Computed notes on an antibody Fv against a putative transcriptional regulator from Nonomuraea

The target is a putative transcriptional regulator from Nonomuraea, and the sequence used here may be only one domain of it. Every structure and every outcome described below is computed, not measured, and whether any of these designs really binds is unknown.

Target sequence: MSSDQPEPVVPRWTFLTHHARVLLEIARDPEARVRDVAAGIGITERTVQTIVKDLHEAGYLTRERIGRRNHYKLNPDQHFRYPTEADMPVRRLIDMFAERDLHNSP

The binder is an antibody Fv, with a heavy chain (HC) and a light chain (LC). Residues are numbered sequentially along each chain as shown, not by an antibody numbering scheme.

Starting design: VH: EVQLVESGGDLVKPGGSLKLSCAASGFTFSSYIMSWVRQTPDKRLEWVATITSRRGNTYYPDTVKGRFTISRDNAKNTLYLQMSSLKSEDTAMYYCTRNLGFSPYWGIYFDYWGQGTSVTVSS VL: NIMMTQSPSSLAVSAGEKVTMNCKSSQSLQSKLISKNYLAWYQQKPGQSPKLLIYWASTRASGVPDRFTGSGSGTDFTLTISSVQTEDLAVYYCHQSVSPRSLTFGGGTKLEIK

This is the structural model for those sequences.
């Protein structure tokens, strides 16, 4: 097997999009900086900013400035977008990861 | 084994200052949200301060805001509480606590507590 | 600030009996973000530090015996000990953490064993 420049192994596909990952990072910390979200997911700050804009335009979050920091307010009752799950609120996604985070504490 | 060991409690006069320390071991200190909780002589529990892990965001009740400062030194696995302008109502046993989970927005639950250090503020 | 009121302030029971104690909050503890109530129960035995029993109103912390059950939602919560043991002599505190900016404990319920 020929190997050119090794890159980090990233699966060709994953069940979650980066939109879901950004939403979850903001749910963990509504005052997160773009840099922190980007580092936590392993994507660029520009990509995070694009995703935040998408989430805002779709009604999943709003952003306000309090002092020198952004503060996000999530709308977890907003539903998933694709027809097969559009009857479910994104709160269900947030619930799943909140439960994992507390159950996986040492 | 998770261990939290507080120190620095003392008898001080009103208006005085005191710095508490908490030595942590048995877990990855830098990854955890940490808090101080105090127990007054009448056995009531009162939350005093919280500091998040990597970003170091801090939270205080109004009763101590502006007088107390929580801080952490992740290289030394140590949590601190700097207290100033002390009042008689600050008399309490001060506990170092660790939060269950990694986000304060999913609730704060103190899963480990130290044995406490006693602070008395008296003329 | 959310006020937390516990009742009764104290009670005494015989070993083996069922015990119920209550915690009421002045505002709903239902999360606006996840499907949980941000209510915890702590046990403090004489001369010891508090110990987490229950989080998210009804989830037992690691190592907590099955006889301890948390229930309730919104503003009304209950801790039940199905068959009290002598080592359960303690003060029990409820605690809310709906916002990281305001954390409130109840005044405690003292459980004594006859």
């Amino acid at each position: 097997m020929s190997s050119d420049q090794p890159e980090p192994v990233v699966p060709r596909w994953t069940f979650l999009t980066h939109h879901a990952r950004v939403l979850l990072e903001i749910a963990r910390d509504p005052e997160a900086r773009v840099r922190d979200v980007a580092a936590g997911i392993g994507i660029t700050e520009r990509t995070v900013q694009t995703i935040v804009k998408d989430l805002h335009e779709a009604g999943y979050l709003t952003r306000e400035r309090i002092g020198r920091r952004n503060h996000y307010k999530l709308n977890p009752d907003q539903h998933f977008r694709y027809p097969t799950e559009a009857d479910m609120p994104v709160r269900r996604l947030i619930d799943m990861f909140a439960e994992r985070d507390l159950h996986n504490s040492p | 084994e998770v261990q939290l060991v507080e120190s620095g409690g003392d008898l001080v006069k009103p208006g005085g200052s005191l710095k508490l320390s908490c030595a942590a071991s048995g877990f990855t200190f830098s990854s955890y949200i940490m808090s101080w909780v105090r127990q007054t002589p009448d056995k009531r529990l009162e939350w005093v301060a919280t500091i998040t892990s990597r970003r170091g965001n801090t939270y205080y009740p109004d009763t101590v805001k502006g007088r107390f400062t929580i801080s952490r030194d992740n290289a030394k696995n140590t949590l601190y509480l700097q207290m100033s302008s002390l009042k008689s109502e600050d008399t309490a046993m001060y506990y170092c606590t660790r939060n269950l989970g990694f986000s304060p927005y999913w609730g704060i639950y103190f899963d480990y507590w130290g044995q406490g250090t006693s602070v008395t503020v008296s003329s | 600030n959310i006020m937390m009121t516990q009742s009764p302030s104290s009670l005494a029971v015989s070993a083996g009996e069922k015990v119920t104690m209550n915690c009421k909050s002045s505002q709903s503890l239902q999360s606006k973000l996840i499907s949980k109530n941000y209510l915890a129960w702590y046990q403090q035995k004489p001369g010891q530090s508090p110990k987490l029993l229950i989080y998210w109103a009804s989830t037992r912390a690691s190592g907590v015996p099955d006889r301890f059950t948390g229930s309730g939602s919104g503003t009304d919560f209950t801790l039940t000990i199905s068959s009290v043991q002598t080592e359960d002599l303690a003060v029990y505190y409820c605690h809310q953490s709906v916002s990281p900016r305001s954390l409130t404990f109840g005044g405690g319920t003292k459980l004594e064993i006859k």

The site on the target is built mostly from helices. It combines an apolar strip (A27, L74, I94, A98, L102) with charged residues (R28, R91, D95, E99, D101) and a loop running through D29, P30 and E31. A second loop, with S105 and P106, closes one edge. In the starting model, LC L33 and I34 in CDR-L1 cover much of the apolar strip, and LC K36 forms a salt bridge with target E99. From the HC, R55 pairs with target D29, while CDR-H3 lies across R28, A98, D101 and L102. Each mutant below is compared with the reference, meaning the best design so far.

The first mutant carries HC S to P at position 103, in CDR-H3, and LC L to V at position 33, in CDR-L1. Given these replacements, the binder will likely bind the target worse, and the reference stays as it is. In the reference, HC S103 uses its side chain to hydrogen-bond to the backbone of target R28, and LC L33 packs against A27, L74, P76 and I94. The model does not settle on a pose for the mutant, so no new contacts can be read. A likely factor is that proline has no hydroxyl to replace the one serine offers, though the shorter valine may matter as well.

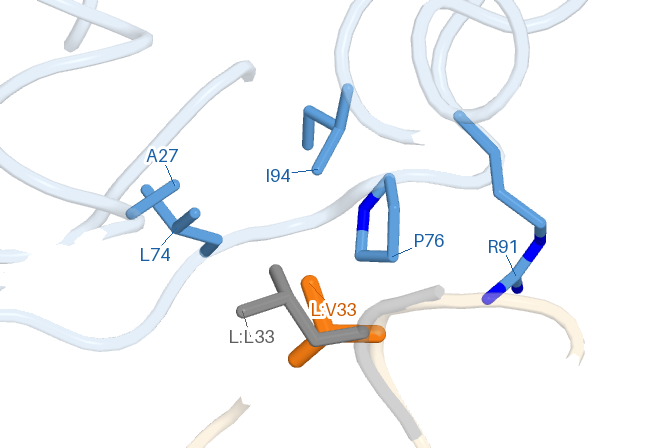
Close-up of LC L to V at position 33, with the old side chain in gray, the new one in orange and target residues A27, L74, P76, R91 and I94 in blue. In every panel, a dashed line is a polar contact in that particular model; only those that persist from model to model count as bonds in the text.

The next mutant carries two CDR-H3 replacements, HC L to G at position 100 and HC S to N at position 103. Its predicted binding trails that of the reference by a wide margin, and neither replacement is kept. HC L100 packs on target L102 in the reference, next to the serine's contact with R28. The mutant's own placement is too uncertain to interpret. Glycine has no side chain to cover L102, which may explain part of the loss, but the asparagine cannot be excluded as a cause.

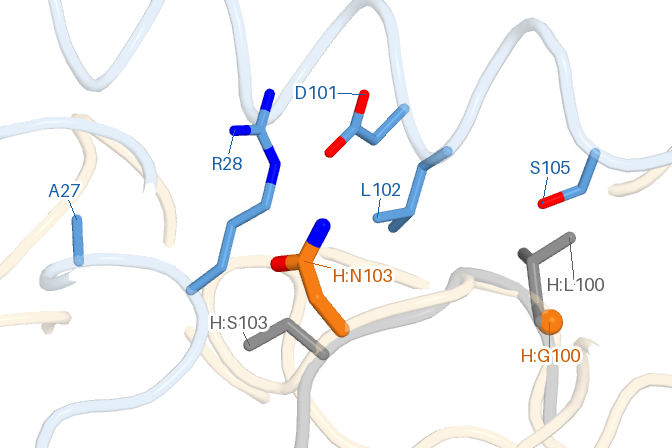
Close-up of HC S to N at position 103 and HC L to G at position 100, with the mutant laid onto the earlier design's pose and target residues A27, R28, D101, L102 and S105 drawn.

Another mutant pairs HC F to R at position 102, in CDR-H3, with LC R to P at position 101, in CDR-L3. This form of the binder is predicted to grip the target more tightly, and both replacements carry forward into the reference. Neither new side chain adds a firm contact: HC F102 only grazes D101 and S105, HC R102 only grazes P106, and LC P101 gives up the salt bridge that R101 makes with target E31. The gains are at neighbors. The backbone of HC L100 now hydrogen-bonds to S105, and HC W106 packs on A27 and hydrogen-bonds to D101. These new contacts may outweigh the lost salt bridge, but which replacement brings them is not known.

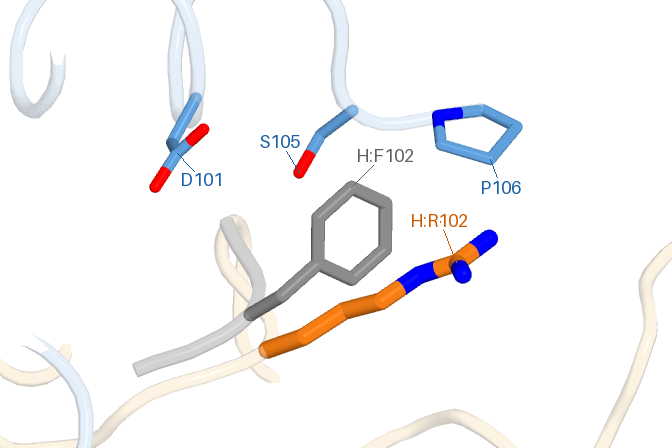
Close-up of HC F to R at position 102, with target residues D101, S105 and P106 drawn.

The mutant that follows has HC S to R at position 103 and LC I to K at position 34, the latter in CDR-L1. For this pair, predicted affinity falls far below that of the reference, which is unchanged. LC I34 packs on target I94, D95 and A98, and HC S103 hydrogen-bonds to the backbone of R28. The modelled pose of the mutant is not trustworthy enough to show what replaces these contacts. One plausible reason is charge: lysine is poorly suited to the apolar I94 and A98, and an arginine at HC 103 would sit close to target R28.

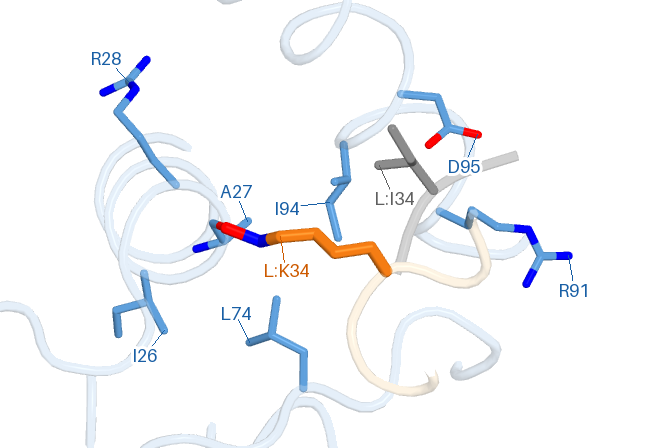
Close-up of LC I to K at position 34, with target residues I26, A27, R28, L74, R91, I94 and D95 drawn.

Three replacements come next: HC R to E at position 55, in CDR-H2, with LC L to Y at position 33 and LC K to Y at position 36, both in CDR-L1. This mutant's predicted grip on the target is much looser than before, and all three are dropped. In the reference, HC R55 forms a salt bridge with target D29, although it also lies near the like-charged R69, and LC K36 forms one with E99. The mutant yields no dependable contacts. Glutamate would bring a negative charge toward D29, and tyrosine cannot replace lysine's charge opposite E99, so lost charge pairing is a reasonable inference. The share due to each replacement stays open.

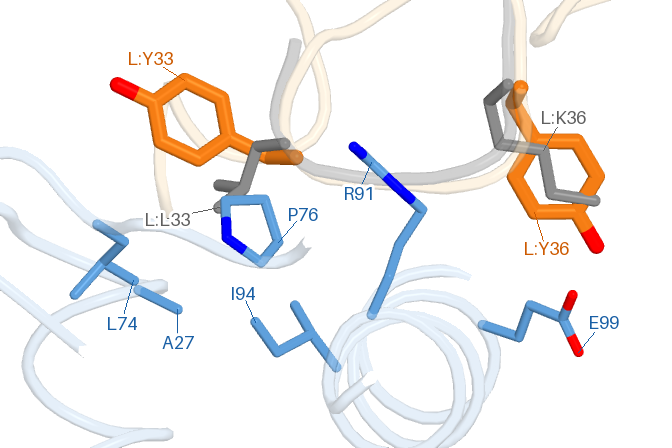
Close-up of LC L to Y at position 33 and LC K to Y at position 36, with the mutant laid onto the earlier design's pose and target residues A27, L74, P76, R91, I94 and E99 drawn.

The next trial combines HC S to Q at position 103 with LC L to G at position 33 and LC I to Y at position 34. Carrying these, the binder is predicted to be severely impaired in binding relative to the reference, which stands. The two light-chain residues together cover target A27, L74, I94 and A98, and HC S103 holds the backbone of R28. Where the new side chains would lie is unclear from the model. Glycine removes the apolar side chain at LC 33 entirely, which probably costs something, but the three effects cannot be separated.

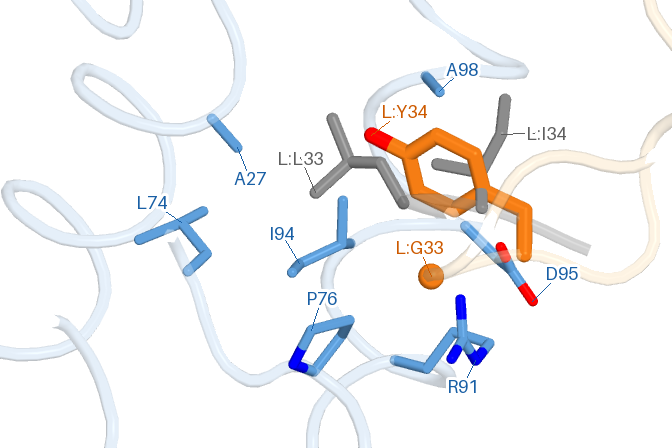
Close-up of LC I to Y at position 34 and LC L to G at position 33, with the mutant laid onto the earlier design's pose and target residues A27, L74, P76, R91, I94, D95 and A98 drawn.

A further mutant has HC R to N at position 55 in CDR-H2, with HC R to I at position 98 and HC G to S at position 101 in CDR-H3. If the reference is given these replacements, it will likely bind the target worse, so none is adopted. The binder also takes up a different modelled pose. HC N55 now hydrogen-bonds through its backbone to target E99, and the salt bridge from R55 to D29 is gone. HC R98 and G101, which touch P106 and L102 only lightly in the reference, make no steady contact once replaced. Asparagine is uncharged and cannot restore the pairing with D29, a likely part of the loss.

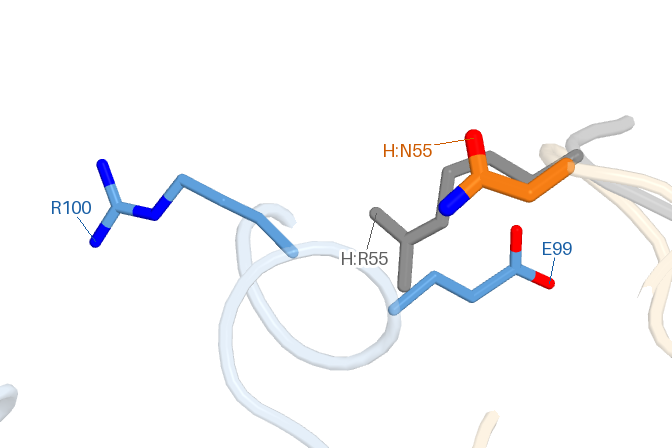
Close-up of HC R to N at position 55, with the old binder laid onto the new pose and target residues E99 and R100 drawn.

Two CDR-H3 positions change in the next mutant, HC L to I at position 100 and HC Y to V at position 105. Predicted binding by this mutant surpasses that of the reference, and both replacements are carried forward. HC I100 still packs on target L102, but its backbone bond to S105 is absent. HC Y105 packs on D29 and P30, whereas V105 packs on R28 and P30. Elsewhere, HC R55 gains packing on R69 and HC W106 loses its packing on A27. With contacts both won and lost, the contact list does not clearly explain the improvement; the smaller side chain at 105 may simply fit better.

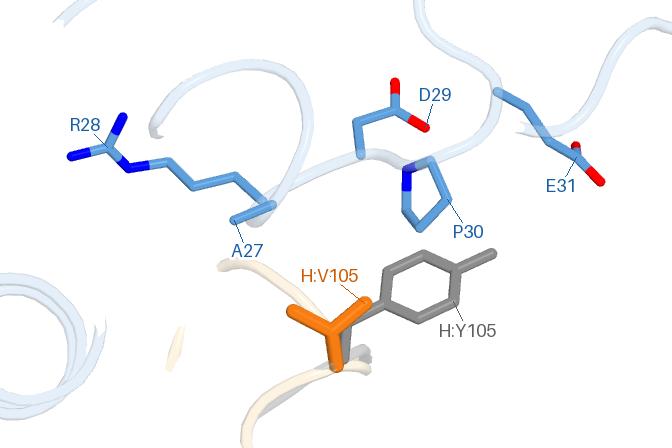
Close-up of HC Y to V at position 105, with target residues A27, R28, D29, P30 and E31 drawn.

The mutant considered now has HC D to Q at position 111, in CDR-H3, and LC L to D at position 33. This form is predicted to grip the target far less tightly, and the reference is retained. HC 111 has no steady target contact before or after, so LC 33 is the more probable source of the loss. LC L33 packs on target L74 and I94, while D33 keeps only the backbone hydrogen bond to R91. A charged aspartate is a poor match for those apolar residues. HC W106 regains A27, but HC I100 loses its packing on L102.

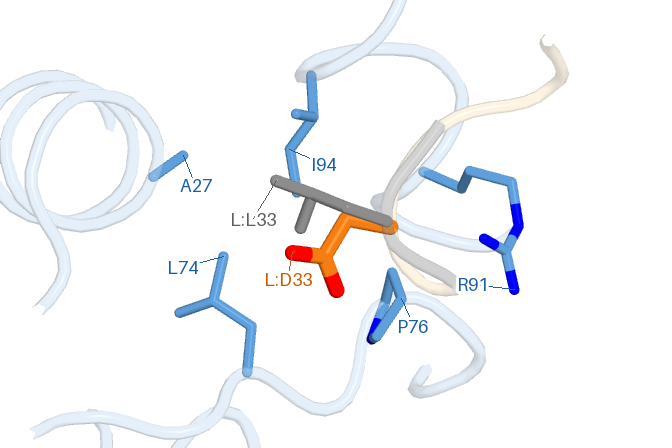
Close-up of LC L to D at position 33, with target residues A27, L74, P76, R91 and I94 drawn.

Next come HC V to Y at position 105 and LC P to K at position 100, the latter in CDR-L3. For this mutant, predicted affinity for the target falls relative to the reference, and neither replacement is kept. HC Y105 returns to packing on target D29 and P30 in place of R28 and P30. LC 100 makes no steady contact with either residue. HC S103 gains packing on R28 and HC W106 on A27, while HC R55 loses R69. The contacts alone would not foretell a decline; the bulk of tyrosine at 105 is a possible cause, though the added lysine is not ruled out.

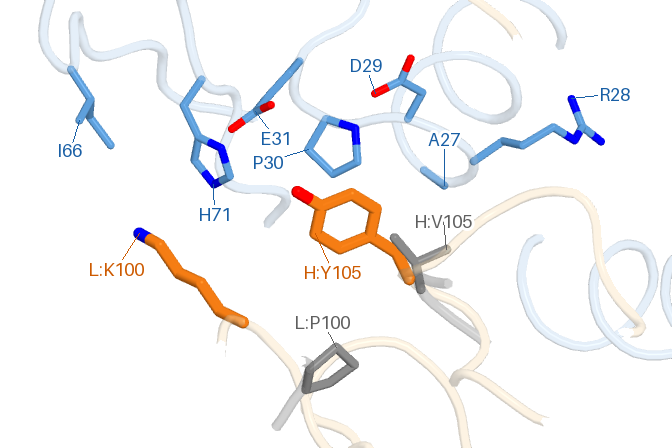
Close-up of HC V to Y at position 105 and LC P to K at position 100, with target residues A27, R28, D29, P30, E31, I66 and H71 drawn.

Three heavy-chain replacements are made together in the following mutant: N to H at position 57 in CDR-H2, and S to T at position 103 and V to S at position 105 in CDR-H3. Its predicted grip on the target is tighter than before, and all three enter the reference. HC N57 scarcely meets target E31, while H57 packs on it and hydrogen-bonds to it. HC T103 keeps the side-chain bond to the backbone of R28 and adds packing there. HC S105 trades valine's packing on P30 for side-chain hydrogen bonds to the backbone of A27 and R28. The added polar contacts offer a sensible explanation, but the gain cannot be divided among the three.

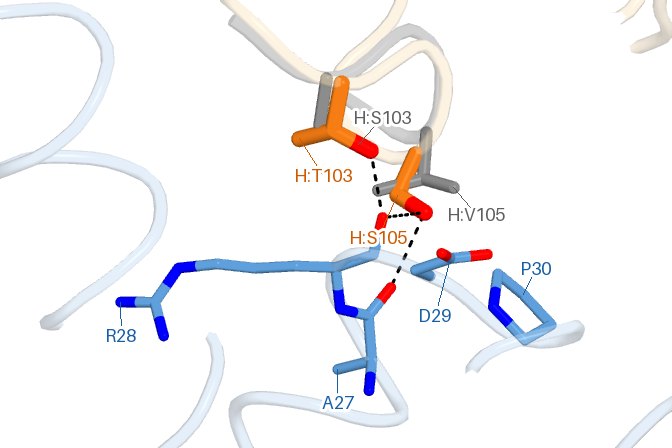
Close-up of HC V to S at position 105 and HC S to T at position 103, with target residues A27, R28, D29 and P30 drawn.

The next mutant has HC I to L at position 100 and HC T to S at position 103. Carrying them, the binder is predicted to be essentially unchanged in binding relative to the reference, which is kept. HC L100 still packs on target L102, though without the backbone bond to S105 seen with I100. HC S103 still packs on R28 and bonds to its backbone. Both exchanges keep the character of the side chain, apolar at 100 and hydroxyl-bearing at 103, which probably accounts for the small effect.

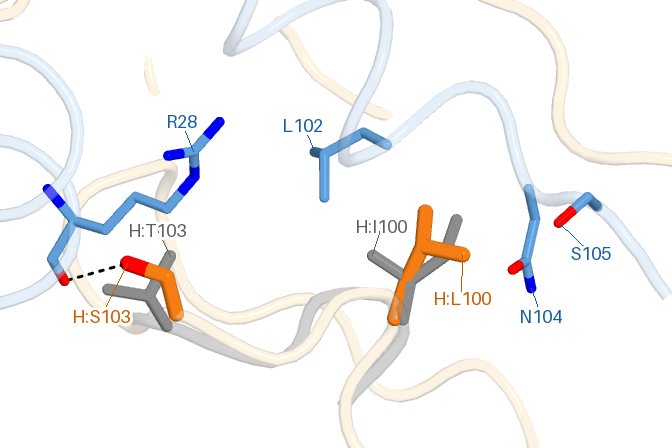
Close-up of HC I to L at position 100 and HC T to S at position 103, with target residues R28, L102, N104 and S105 drawn.

Two light-chain replacements follow, LC K to S at position 32 in CDR-L1 and LC S to D at position 99 in CDR-L3. With these, the binder will likely bind the target no differently, and the reference does not change. LC K32 meets target R91 through a backbone hydrogen bond, and S32 does the same. LC 99 has no steady contact in either form. Because the bond at 32 comes from the main chain, the loss of lysine's side chain presumably matters little.

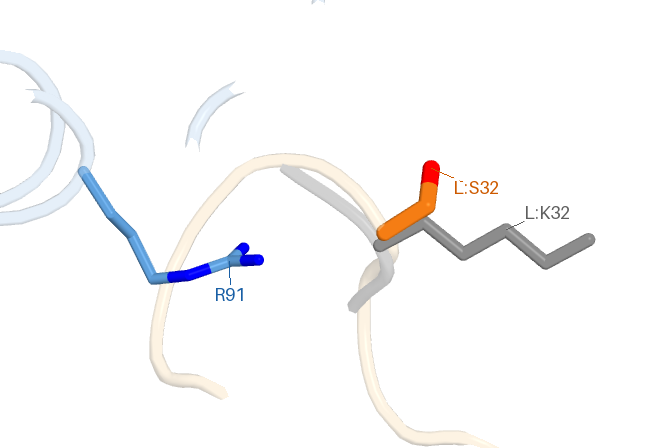
Close-up of LC K to S at position 32, with target residue R91 drawn.

LC K to S at position 32 appears again, this time with LC A to Y at position 61, in CDR-L2. Predicted binding by this mutant resembles that of the reference, which is retained. The backbone bond from LC 32 to target R91 again survives, and LC 61 lacks steady target contact as alanine or as tyrosine. A larger aromatic residue appears to change little where it does not reach the target.

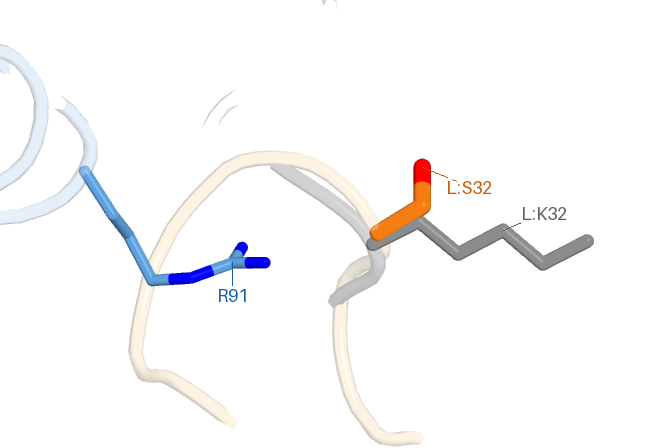
Close-up of LC K to S at position 32, with target residue R91 drawn.

The mutant after this combines HC T to N at position 103 with LC L to Y at position 33. This form is predicted to grip the target far less tightly, and both replacements are set aside. HC N103 still packs on target R28 but loses the bond to its backbone. LC Y33 keeps the backbone bond to R91, yet packs on P30 in place of A27, L74 and I94. LC K36 also stops packing on E99. The loss of apolar cover at LC 33 is a likely contributor, alongside the lost bond at HC 103.

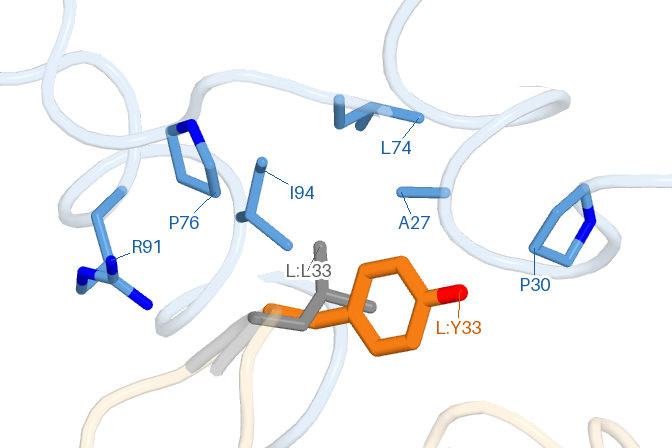
Close-up of LC L to Y at position 33, with target residues A27, P30, L74, P76, R91 and I94 drawn.

Another mutant carries HC R to N at position 102 and HC Y to E at position 109, both in CDR-H3, with LC S to R at position 35 in CDR-L1. Its predicted affinity falls far below that of the reference, which is unaltered. HC Y109 packs on target L102, and LC S35 hydrogen-bonds to D95 through both backbone and side chain. HC R102 only skims P106. The mutant's contacts cannot be read with any assurance. A charged glutamate is badly matched to apolar L102, a plausible part of the loss, but the individual effects remain unresolved.

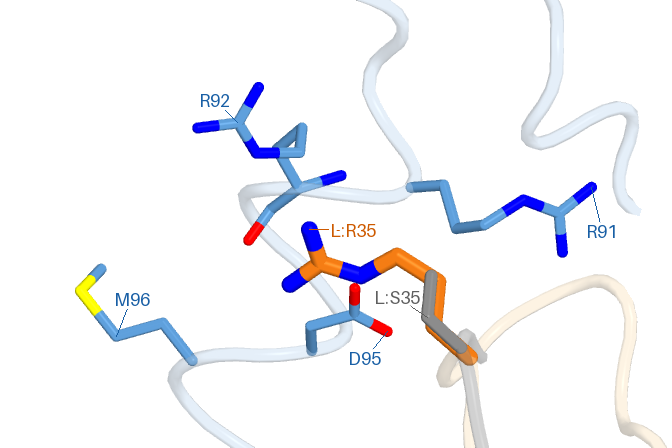
Close-up of LC S to R at position 35, with the mutant laid onto the earlier design's pose and target residues R91, R92, D95 and M96 drawn.

The next mutant has three CDR-H3 replacements: HC R to K at position 98, HC R to W at position 102 and HC Y to G at position 109. Its predicted grip on the target is much looser than before, and the reference stands. HC R98 and R102 each make only slight contact with target P106, while Y109 packs on L102. The model leaves the mutant's arrangement in doubt. Glycine removes the aromatic side chain over L102, which probably contributes, though the tryptophan or the lysine could also do harm.

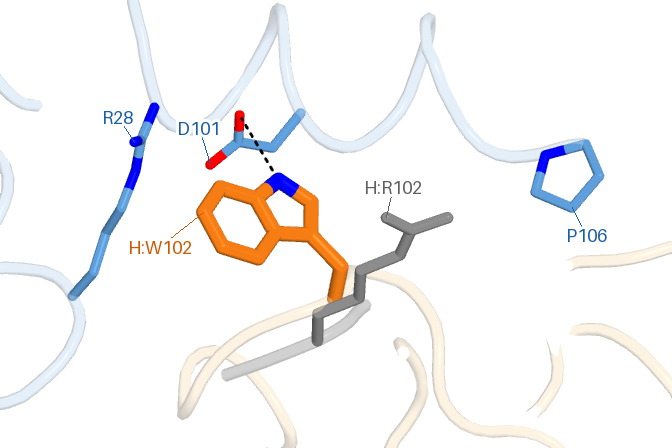
Close-up of HC R to W at position 102, with target residues R28, D101 and P106 drawn.

The overall best design is therefore the one reached with the HC N57H, S103T and Y105V-to-S series. Relative to the start it carries HC H57, I100, R102, T103 and S105, and LC P101. It is predicted to bind far better than the starting design, with moderate confidence in its modelled interface.

Final design: VH: EVQLVESGGDLVKPGGSLKLSCAASGFTFSSYIMSWVRQTPDKRLEWVATITSRRGHTYYPDTVKGRFTISRDNAKNTLYLQMSSLKSEDTAMYYCTRNIGRTPSWGIYFDYWGQGTSVTVSS VL: NIMMTQSPSSLAVSAGEKVTMNCKSSQSLQSKLISKNYLAWYQQKPGQSPKLLIYWASTRASGVPDRFTGSGSGTDFTLTISSVQTEDLAVYYCHQSVSPPSLTFGGGTKLEIK

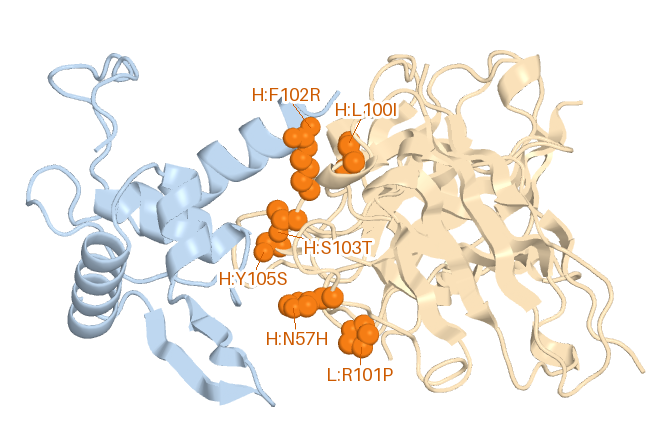
The whole final complex, with the target in pale blue, the binder in pale orange and the side chains that differ from the start as orange spheres.

Taken together, the predictions favor a binder that covers the apolar strip with apolar side chains and meets the charged rim with matching polar or charged ones. At LC 33, leucine over A27, L74 and I94 is favored: valine, glycine, tyrosine and aspartate all appear only in weaker mutants, and the aspartate case points most directly to this position. At LC 34, isoleucine is favored over lysine or tyrosine, though neither is tested alone. HC 100 suits isoleucine or leucine against L102, and HC 109 seems to need its tyrosine there, with glutamate and glycine both found in much weaker combinations.

Around R28, HC 103 favors a small hydroxyl-bearing residue, serine or threonine; proline, asparagine, arginine and glutamine are best avoided, with the caution that each is tried alongside other changes. HC 105 appears to favor a small side chain, with serine in the best design and tyrosine in weaker ones. For the acidic residues, the predictions favor arginine at HC 55 facing D29, histidine at HC 57 facing E31, lysine at LC 36 facing E99 and serine at LC 35 facing D95. At HC 102, arginine is part of an improved design while asparagine and tryptophan are not, but its contacts are too slight to say why. LC 32 tolerates serine, since its bond to R91 comes from the backbone. HC W106 and LC Y55 and W56 also carry much of the modelled contact with the helices; they are never varied, so keeping them is the cautious choice.